# Mutating a nanobody against a Kuravirus LacI family transcriptional regulator-like protein

Target: MLRKRLGEDNISMKYYLIEYKSRFWTDAYNVVASCKKEVVDGENPIEATQKLEQSCKDAGCSYELIDIKEVS

Starting nanobody (both chains are numbered sequentially): QVQLVESGGRLVQTGGSLRLSCAASGDTSSIRIMGWFRQAPGKEREFVAAISTISGNTYYADSVAGRFTISRDNAKNTVALQMNSLKPEDTAIYYCAAISSTLTRGLELYWGQGTQVTVSS

Modelled complex:
Amino acid sequence: MLRKRLGEDNISMKYYLIEYKSRFWTDAYNVVASCKKEVVDGENPIEATQKLEQSCKDAGCSYELIDIKEVS
Amino acid sequence: QVQLVESGGRLVQTGGSLRLSCAASGDTSSIRIMGWFRQAPGKEREFVAAISTISGNTYYADSVAGRFTISRDNAKNTVALQMNSLKPEDTAIYYCAAISSTLTRGLELYWGQGTQVTVSS
Repeated sequence: MLRKRLGEDNISMKYYLIEYKSRFWTDAYNVVASCKKEVVDGENPIEATQKLEQSCKDAGCSYELIDIKEVS
Repeated sequence: QVQLVESGGRLVQTGGSLRLSCAASGDTSSIRIMGWFRQAPGKEREFVAAISTISGNTYYADSVAGRFTISRDNAKNTVALQMNSLKPEDTAIYYCAAISSTLTRGLELYWGQGTQVTVSS
């Protein structure tokens, strides 16, 4: 992802292992639900989970945050 | 809906300590993260610290690591920020924040009204 503010390179980017649930409707009556883990970078854990939620929205999936762990 | 109420902000001297508290009420069962941001005049709101309500994992901005400690009360839905070795640069309005998350409503970010911390020279 291209950073839009280059002057913020001194802000520490960190990596987060995010555990979450996701659902995708296969038709009007059926859904596939799964528990997933993904590593996401961010300045803080709130930004990281917001980024992952947006990726799920873009993919047509729901997002439920379960937990976050900072991994380096 | 979640309501967050901060308390404890006041004027302290450089090198001093201060403890902020935040109580969450309302529909709190889906809160996954609680934490603190701060905003100094003329600056963007910046992350300070957070804690997971599930695992108790803590997270700190580099600027406060080693000086600030976030903790969660066993009575639930209350977090505290212990601030030690305060510097004038810590002067800001401190906002409690909470992330709730459910499959039906998605991720929601809630803010308190803020509490002023002023660190004098």

All structures and effects on binding here come from computed models of the complex, not from measurement.

## Trial 1: I99L and L109S

Does the I99L/L109S variant outperform the starting nanobody? No, it is predicted to bind far worse. In the binder's CDR3, leucine 99 rests against target T49, whereas isoleucine rested against I46. Position 109 only grazes target Q50 with either side chain. These small shifts do not explain so large a loss.

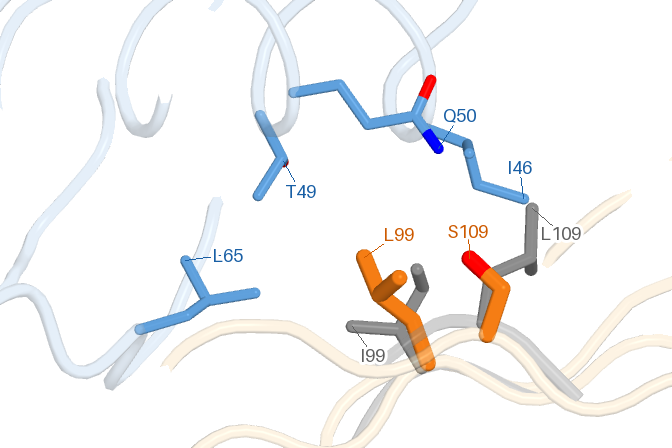
I99L and L109S near target I46, T49, Q50 and L65, with old side chains gray, new ones orange and target residues blue. Dashes in these pictures mark polar contacts in a single prediction; the discussion ignores those that don't recur across predictions.

## Trial 2: Y59V and L107A

Would Y59V with L107A hurt binding? No, the pair is predicted to help and becomes the parent, the design that further mutations build on. In CDR2, valine keeps tyrosine's contacts with target Y16, P45 and E70 but gives up I68, including a backbone hydrogen bond. In CDR3, alanine leaves target T49 and Q50 for Y63, while its backbone still bonds to E53. Binder I33 and N57 newly reach target I46 and K69, respectively, so smaller side chains may let the loops settle better.

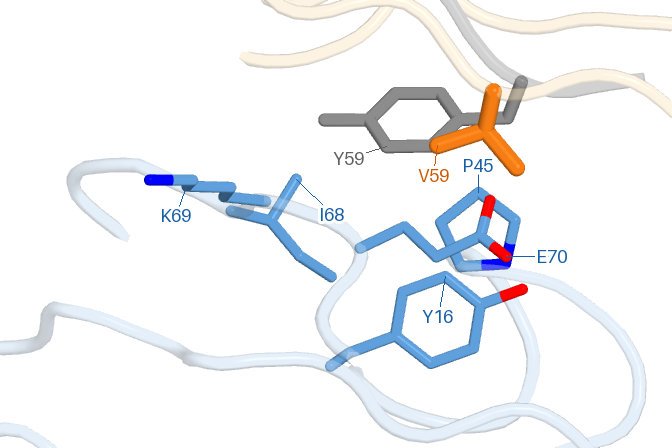
Y59V with target Y16, P45, I68, K69 and E70.

## Trial 3: V59Y and L103E

After V59Y and L103E, how does the binder compare with the parent? Predicted binding is far worse. Tyrosine regains its bond to target I68, but the new contacts of binder I33 and N57 disappear. In CDR3, E103 forms a salt bridge with target R23 while abandoning K21, S22 and E64. One ion pair may be poor compensation for leucine's broad contact, though either mutation could be responsible.

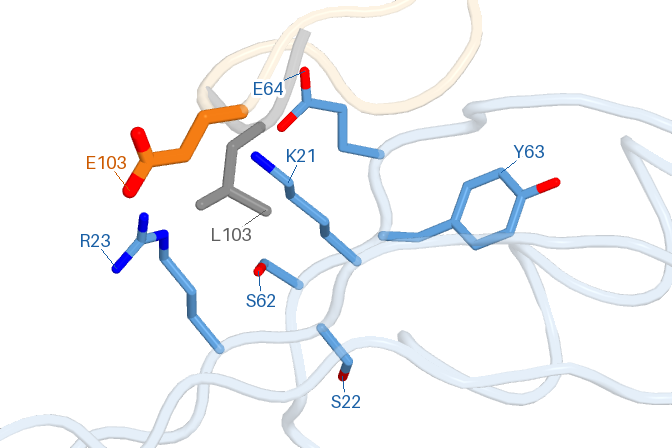
L103E with target K21, R23 and E64.

## Trial 4: R32I and N57Q

How do R32I and N57Q affect the favourability of binding? It falls sharply in the prediction, which finds no reliable placement for the binder. In CDR1, isoleucine cannot reproduce arginine's salt bridge to target E64 or its side-chain hydrogen bonding near L65. Glutamine may be too long for N57's bond to the target's I68 backbone.

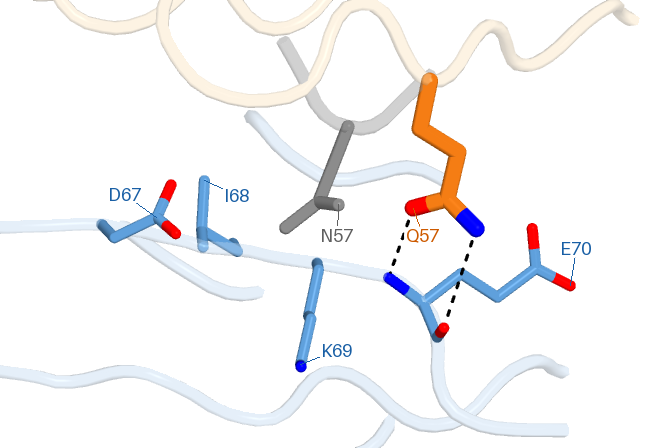
N57Q with target D67, I68, K69 and E70.

## Trial 5: N57D and L103S

How would N57D and L103S change the interaction? They are expected to weaken it. Binder D57 stays against target K69 but loses the bond to the I68 backbone, plausibly because aspartate lacks asparagine's amide donor. Serine 103 merely brushes target R23 and E64, where leucine made substantial contact.

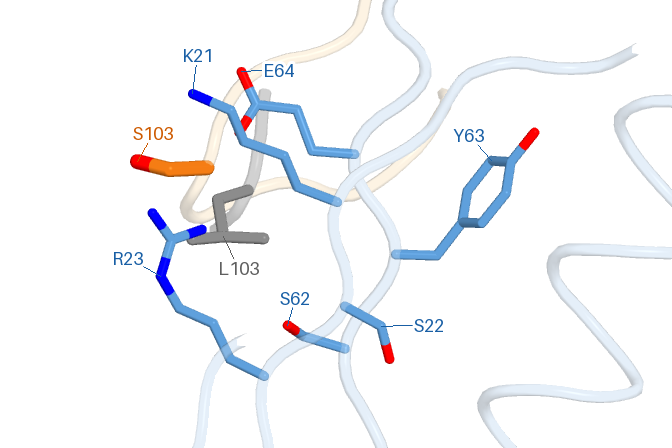
L103S with target K21, S22, R23 and E64.

## Trial 6: N57L and R105Y

If only improved binders are worth making, does N57L with R105Y qualify? No, predicted binding drops steeply, and the modelled arrangement is unreliable. Leucine's side chain cannot replace binder N57's hydrogen bond to target I68. CDR3's R105 only skimmed target E53, which makes position 57 the likelier cause, without proving it.

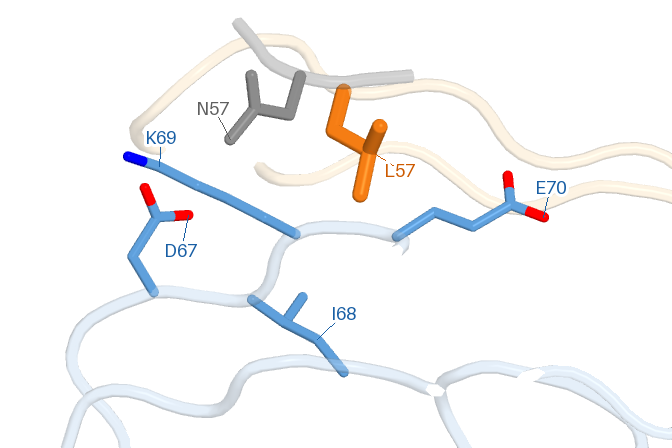
N57L with target D67, I68 and K69.

## Trial 7: S52T and S55R

Is the S52T/S55R variant a stronger binder than the parent? Yes, it is predicted to be, and both CDR2 mutations carry forward. Threonine keeps serine's hydrogen bond to target D67 and, with its extra methyl group, lies against D67 and I68. Arginine trades a hydrogen bond to D67 for salt bridges with target E19 and D67, which appears to suit this acidic patch. Binder N57 also bonds to D67, and binder I54 moves from D67 to I66.

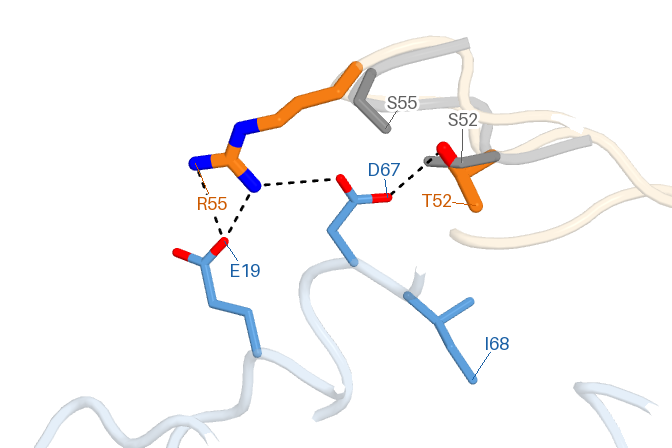
S55R and S52T with target E19, D67 and I68.

## Trial 8: I33W and R55Y

Would I33W with R55Y harm the binder's hold? Yes, severely, according to a model that no longer docks it with confidence. CDR1's I33 sits among target I46, L65 and I68, a hydrophobic patch where tryptophan may not fit. Tyrosine 55 also removes the charge that paired with target E19 and D67.

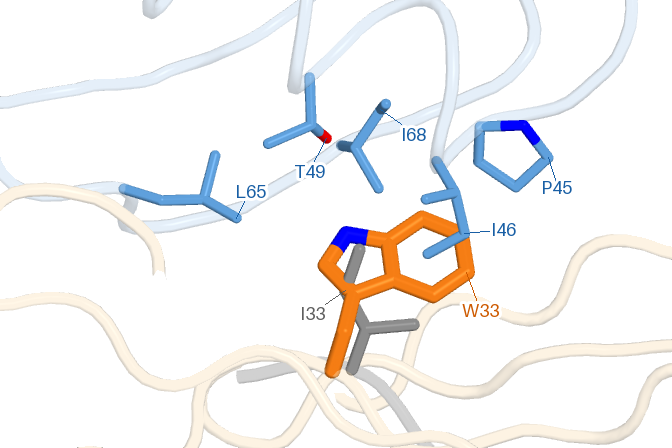
I33W with target I46, L65 and I68.

## Trial 9: I54L and I99L

Where do I54L and I99L leave the binder relative to the parent? Predicted binding is comparable, so the parent stays. In CDR2, leucine 54 touches target D67 instead of I66, while leucine 99 keeps target I46 and adds T49. Minor losses elsewhere may offset that gain. Leucine seems tolerable at 99, casting suspicion on L109S in trial 1.

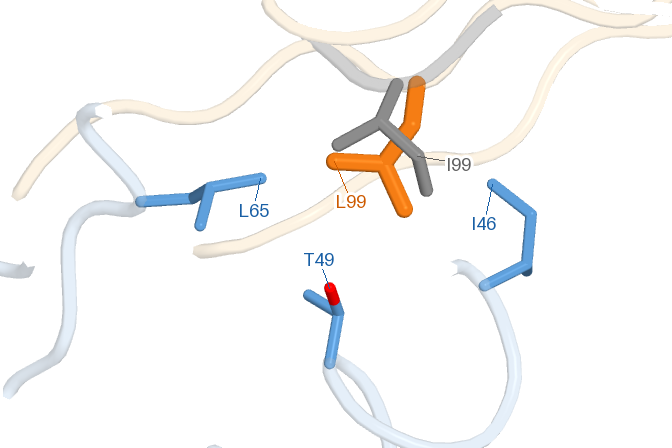
I99L with target I46, T49 and L65.

## Trial 10: R55S and T104E

What do R55S and T104E do to the favourability of binding? It rises in the prediction, and this variant becomes the parent. Serine gives up arginine's salt bridges but hydrogen-bonds to target D67 through both side chain and backbone. Framework Y60 gains a backbone bond to target K14, and binder L103 exchanges target S22 for A33. CDR3's position 104 has no lasting target contact before or after, so the contacts leave its role unexplained. Positive charge at 55 is apparently dispensable.

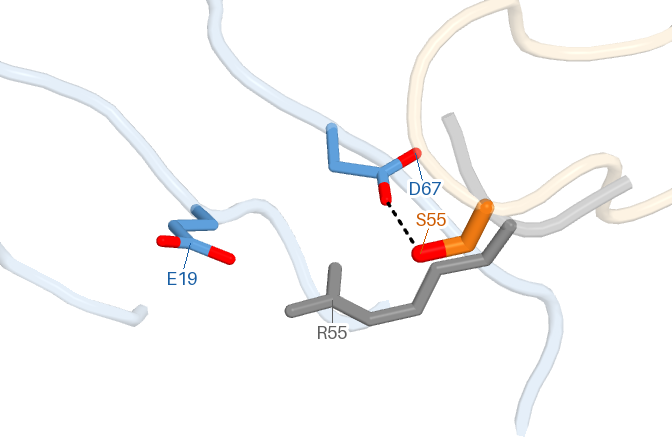
R55S with target E19 and D67.

## Trial 11: N57T and S101M

What effect would N57T and S101M have on the interaction? They are predicted to weaken it greatly. Threonine 57 turns to target D67, leaving I68 and K69. In CDR3, methionine covers target Y63, E64 and L65 but loses serine's bond to the L65 backbone, as does binder R32. Extra surface seems not to replace these backbone bonds.

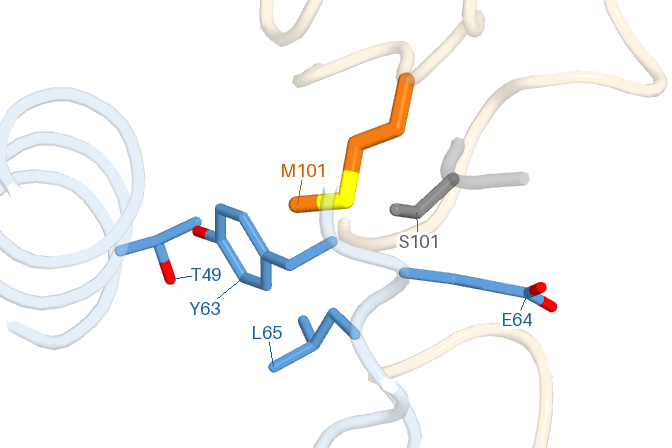
S101M with target Y63, E64 and L65.

## Trial 12: A50G and N57D

Does A50G with N57D earn a place on a shortlist of improved binders? No, computed binding declines. Glycine removes CDR2's faint touch on target P45 and may loosen the loop. Aspartate 57 remains against target K69 but bonds to the backbone of E70 instead of I68. Both N57D variants thus lose the I68 bond and fare worse.

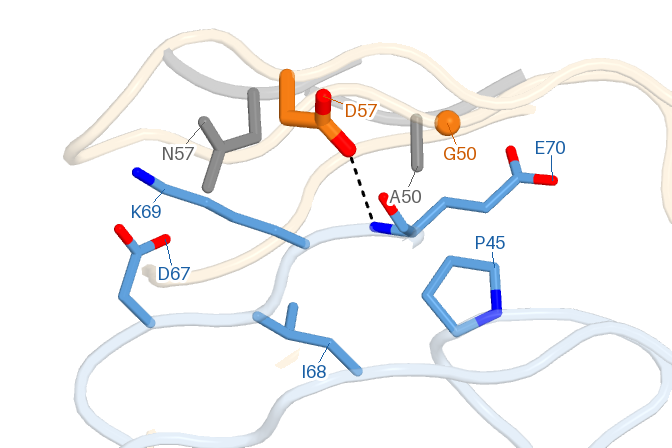
N57D and A50G with target P45, I68, K69 and E70.

## Trial 13: R32H and S101A

Does the R32H/S101A variant beat the parent? No, it falls far short in the prediction, and the binder shifts position. Histidine bonds to target E53 and touches Y63 and L65, but arginine's salt bridge to E64 is gone. Alanine lacks serine's hydroxyl and hardly reaches the target. Neither bonds to the target's L65 backbone, which probably helped fix the original orientation.

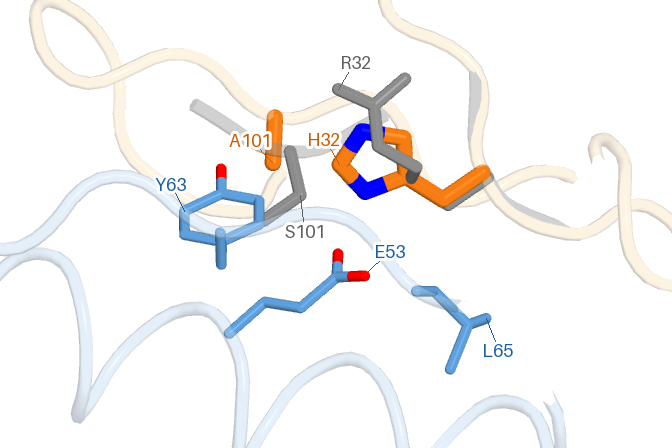
R32H and S101A with target E53, Y63 and L65, the old binder overlaid on the new pose.

## Trial 14: L103F and L109S

Would L103F with L109S impair binding? Yes, a large loss is predicted. Phenylalanine keeps most of leucine's neighbours and adds target S22 and Y63, but loses A33 and the backbone bond to E64. Serine 109 gives up leucine's contact with target I46. Since that contact was absent before trial 1, L109 may also support the shape of CDR3.

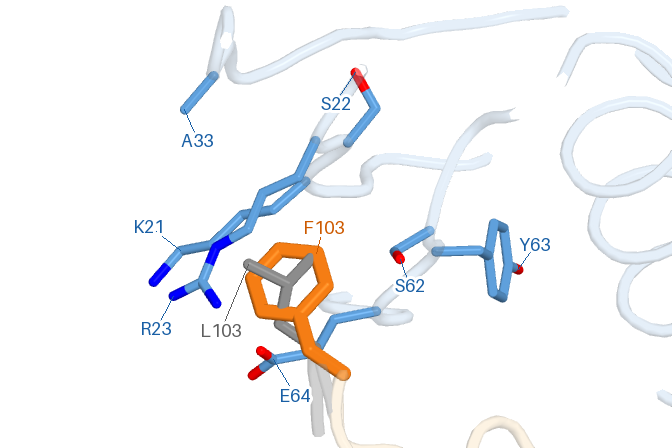
L103F with target K21, R23, S62, Y63 and E64.

## Trial 15: I99L and G106P

With I99L and G106P, how does the binder measure up to the parent? It is predicted to bind about equally, and the parent is kept. Leucine 99 only skirts target I46, T49 and L65. CDR3's position 106 remains at the fringe near target E53, perhaps leaving room for rigid proline. Binder N57 gains a bond to target D67, while binder Y60 and L103 lose backbone bonds.

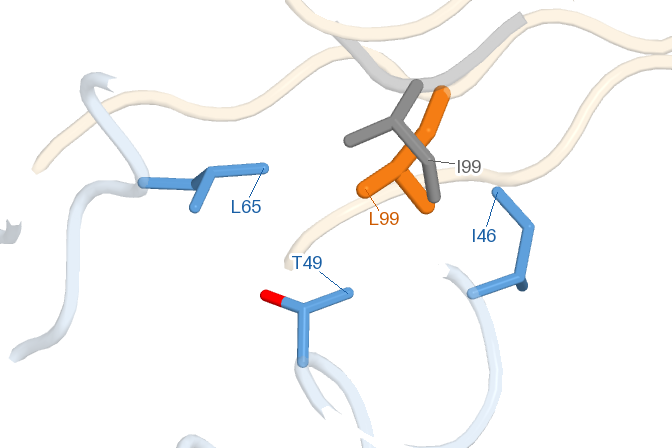
I99L with target I46, T49 and L65.

## Trial 16: S101Y and L103R

How does the favourability of binding respond to S101Y and L103R? The computed drop is large. Like methionine, tyrosine 101 spreads over target Y63, E64 and L65 without serine's hydrogen bond. Arginine 103 loses most of leucine's contacts and brings positive charge close to target R23, where repulsion is likely.

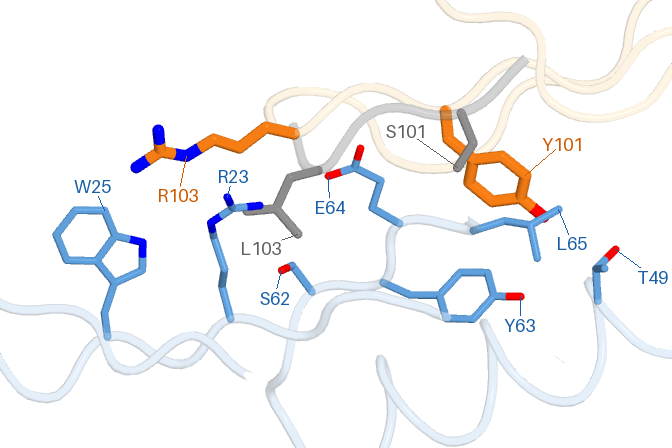
L103R and S101Y with target R23, Y63, E64 and L65.

## Trial 17: G106N and A107V

How would G106N and A107V alter the interaction? They are predicted to leave its strength much the same, so the parent stands. Asparagine reaches target E53 and K57 and bonds to the Y63 backbone. Valine keeps alanine's contacts and adds packing against target T49 and E53. Binder Y60 loses its bond to target K14, but the contacts do not clearly explain why the additions bring no gain.

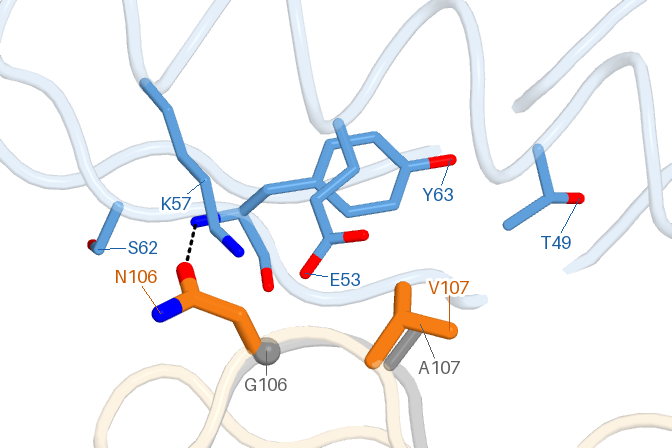
A107V and G106N with target T49, E53, K57 and Y63.

## The best design

The best design comes from trial 10 and carries S52T, Y59V, T104E and L107A, with position 55 back to serine. Its modelled interface is confident, and it is predicted to bind far better than the starting nanobody.

Final sequence: QVQLVESGGRLVQTGGSLRLSCAASGDTSSIRIMGWFRQAPGKEREFVAAITTISGNTVYADSVAGRFTISRDNAKNTVALQMNSLKPEDTAIYYCAAISSTLERGAELYWGQGTQVTVSS

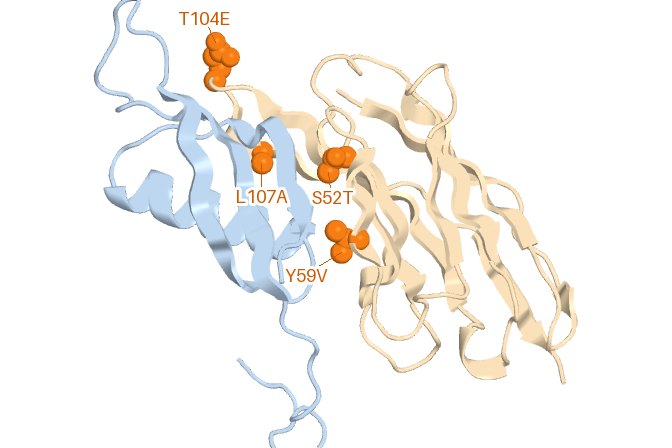
The final complex, with the target pale blue, the binder pale orange and side chains that differ from the start as orange spheres.

## What this target wants

Mutations came in pairs, so preferences at single positions are inferences. The predictions favor hydrogen bonds to the target's strand backbone: binder R32 and S101 to L65, and binder N57 to I68. R32 also pairs with target E64. Every variant replacing one of these binder residues fares worse.

Target D67 suits small hydroxyl side chains, threonine at binder 52 and serine at 55, although arginine is also accommodated at 55. The hydrophobic patch around target I46 is served by binder I33, F37, I99 and L109, with leucine tolerated at 99. Binder L103 spans target K21, R23 and E64, while framework F47 meets target P45 and framework D62 pairs with target K14. Valine at binder 59 and alanine at 107 are favored together over the larger originals, and position 106 appears permissive.

The predictions argue against tryptophan at binder 33, serine at 109, charged, small polar or aromatic replacements at 103, and trading backbone hydrogen bonds for bulk.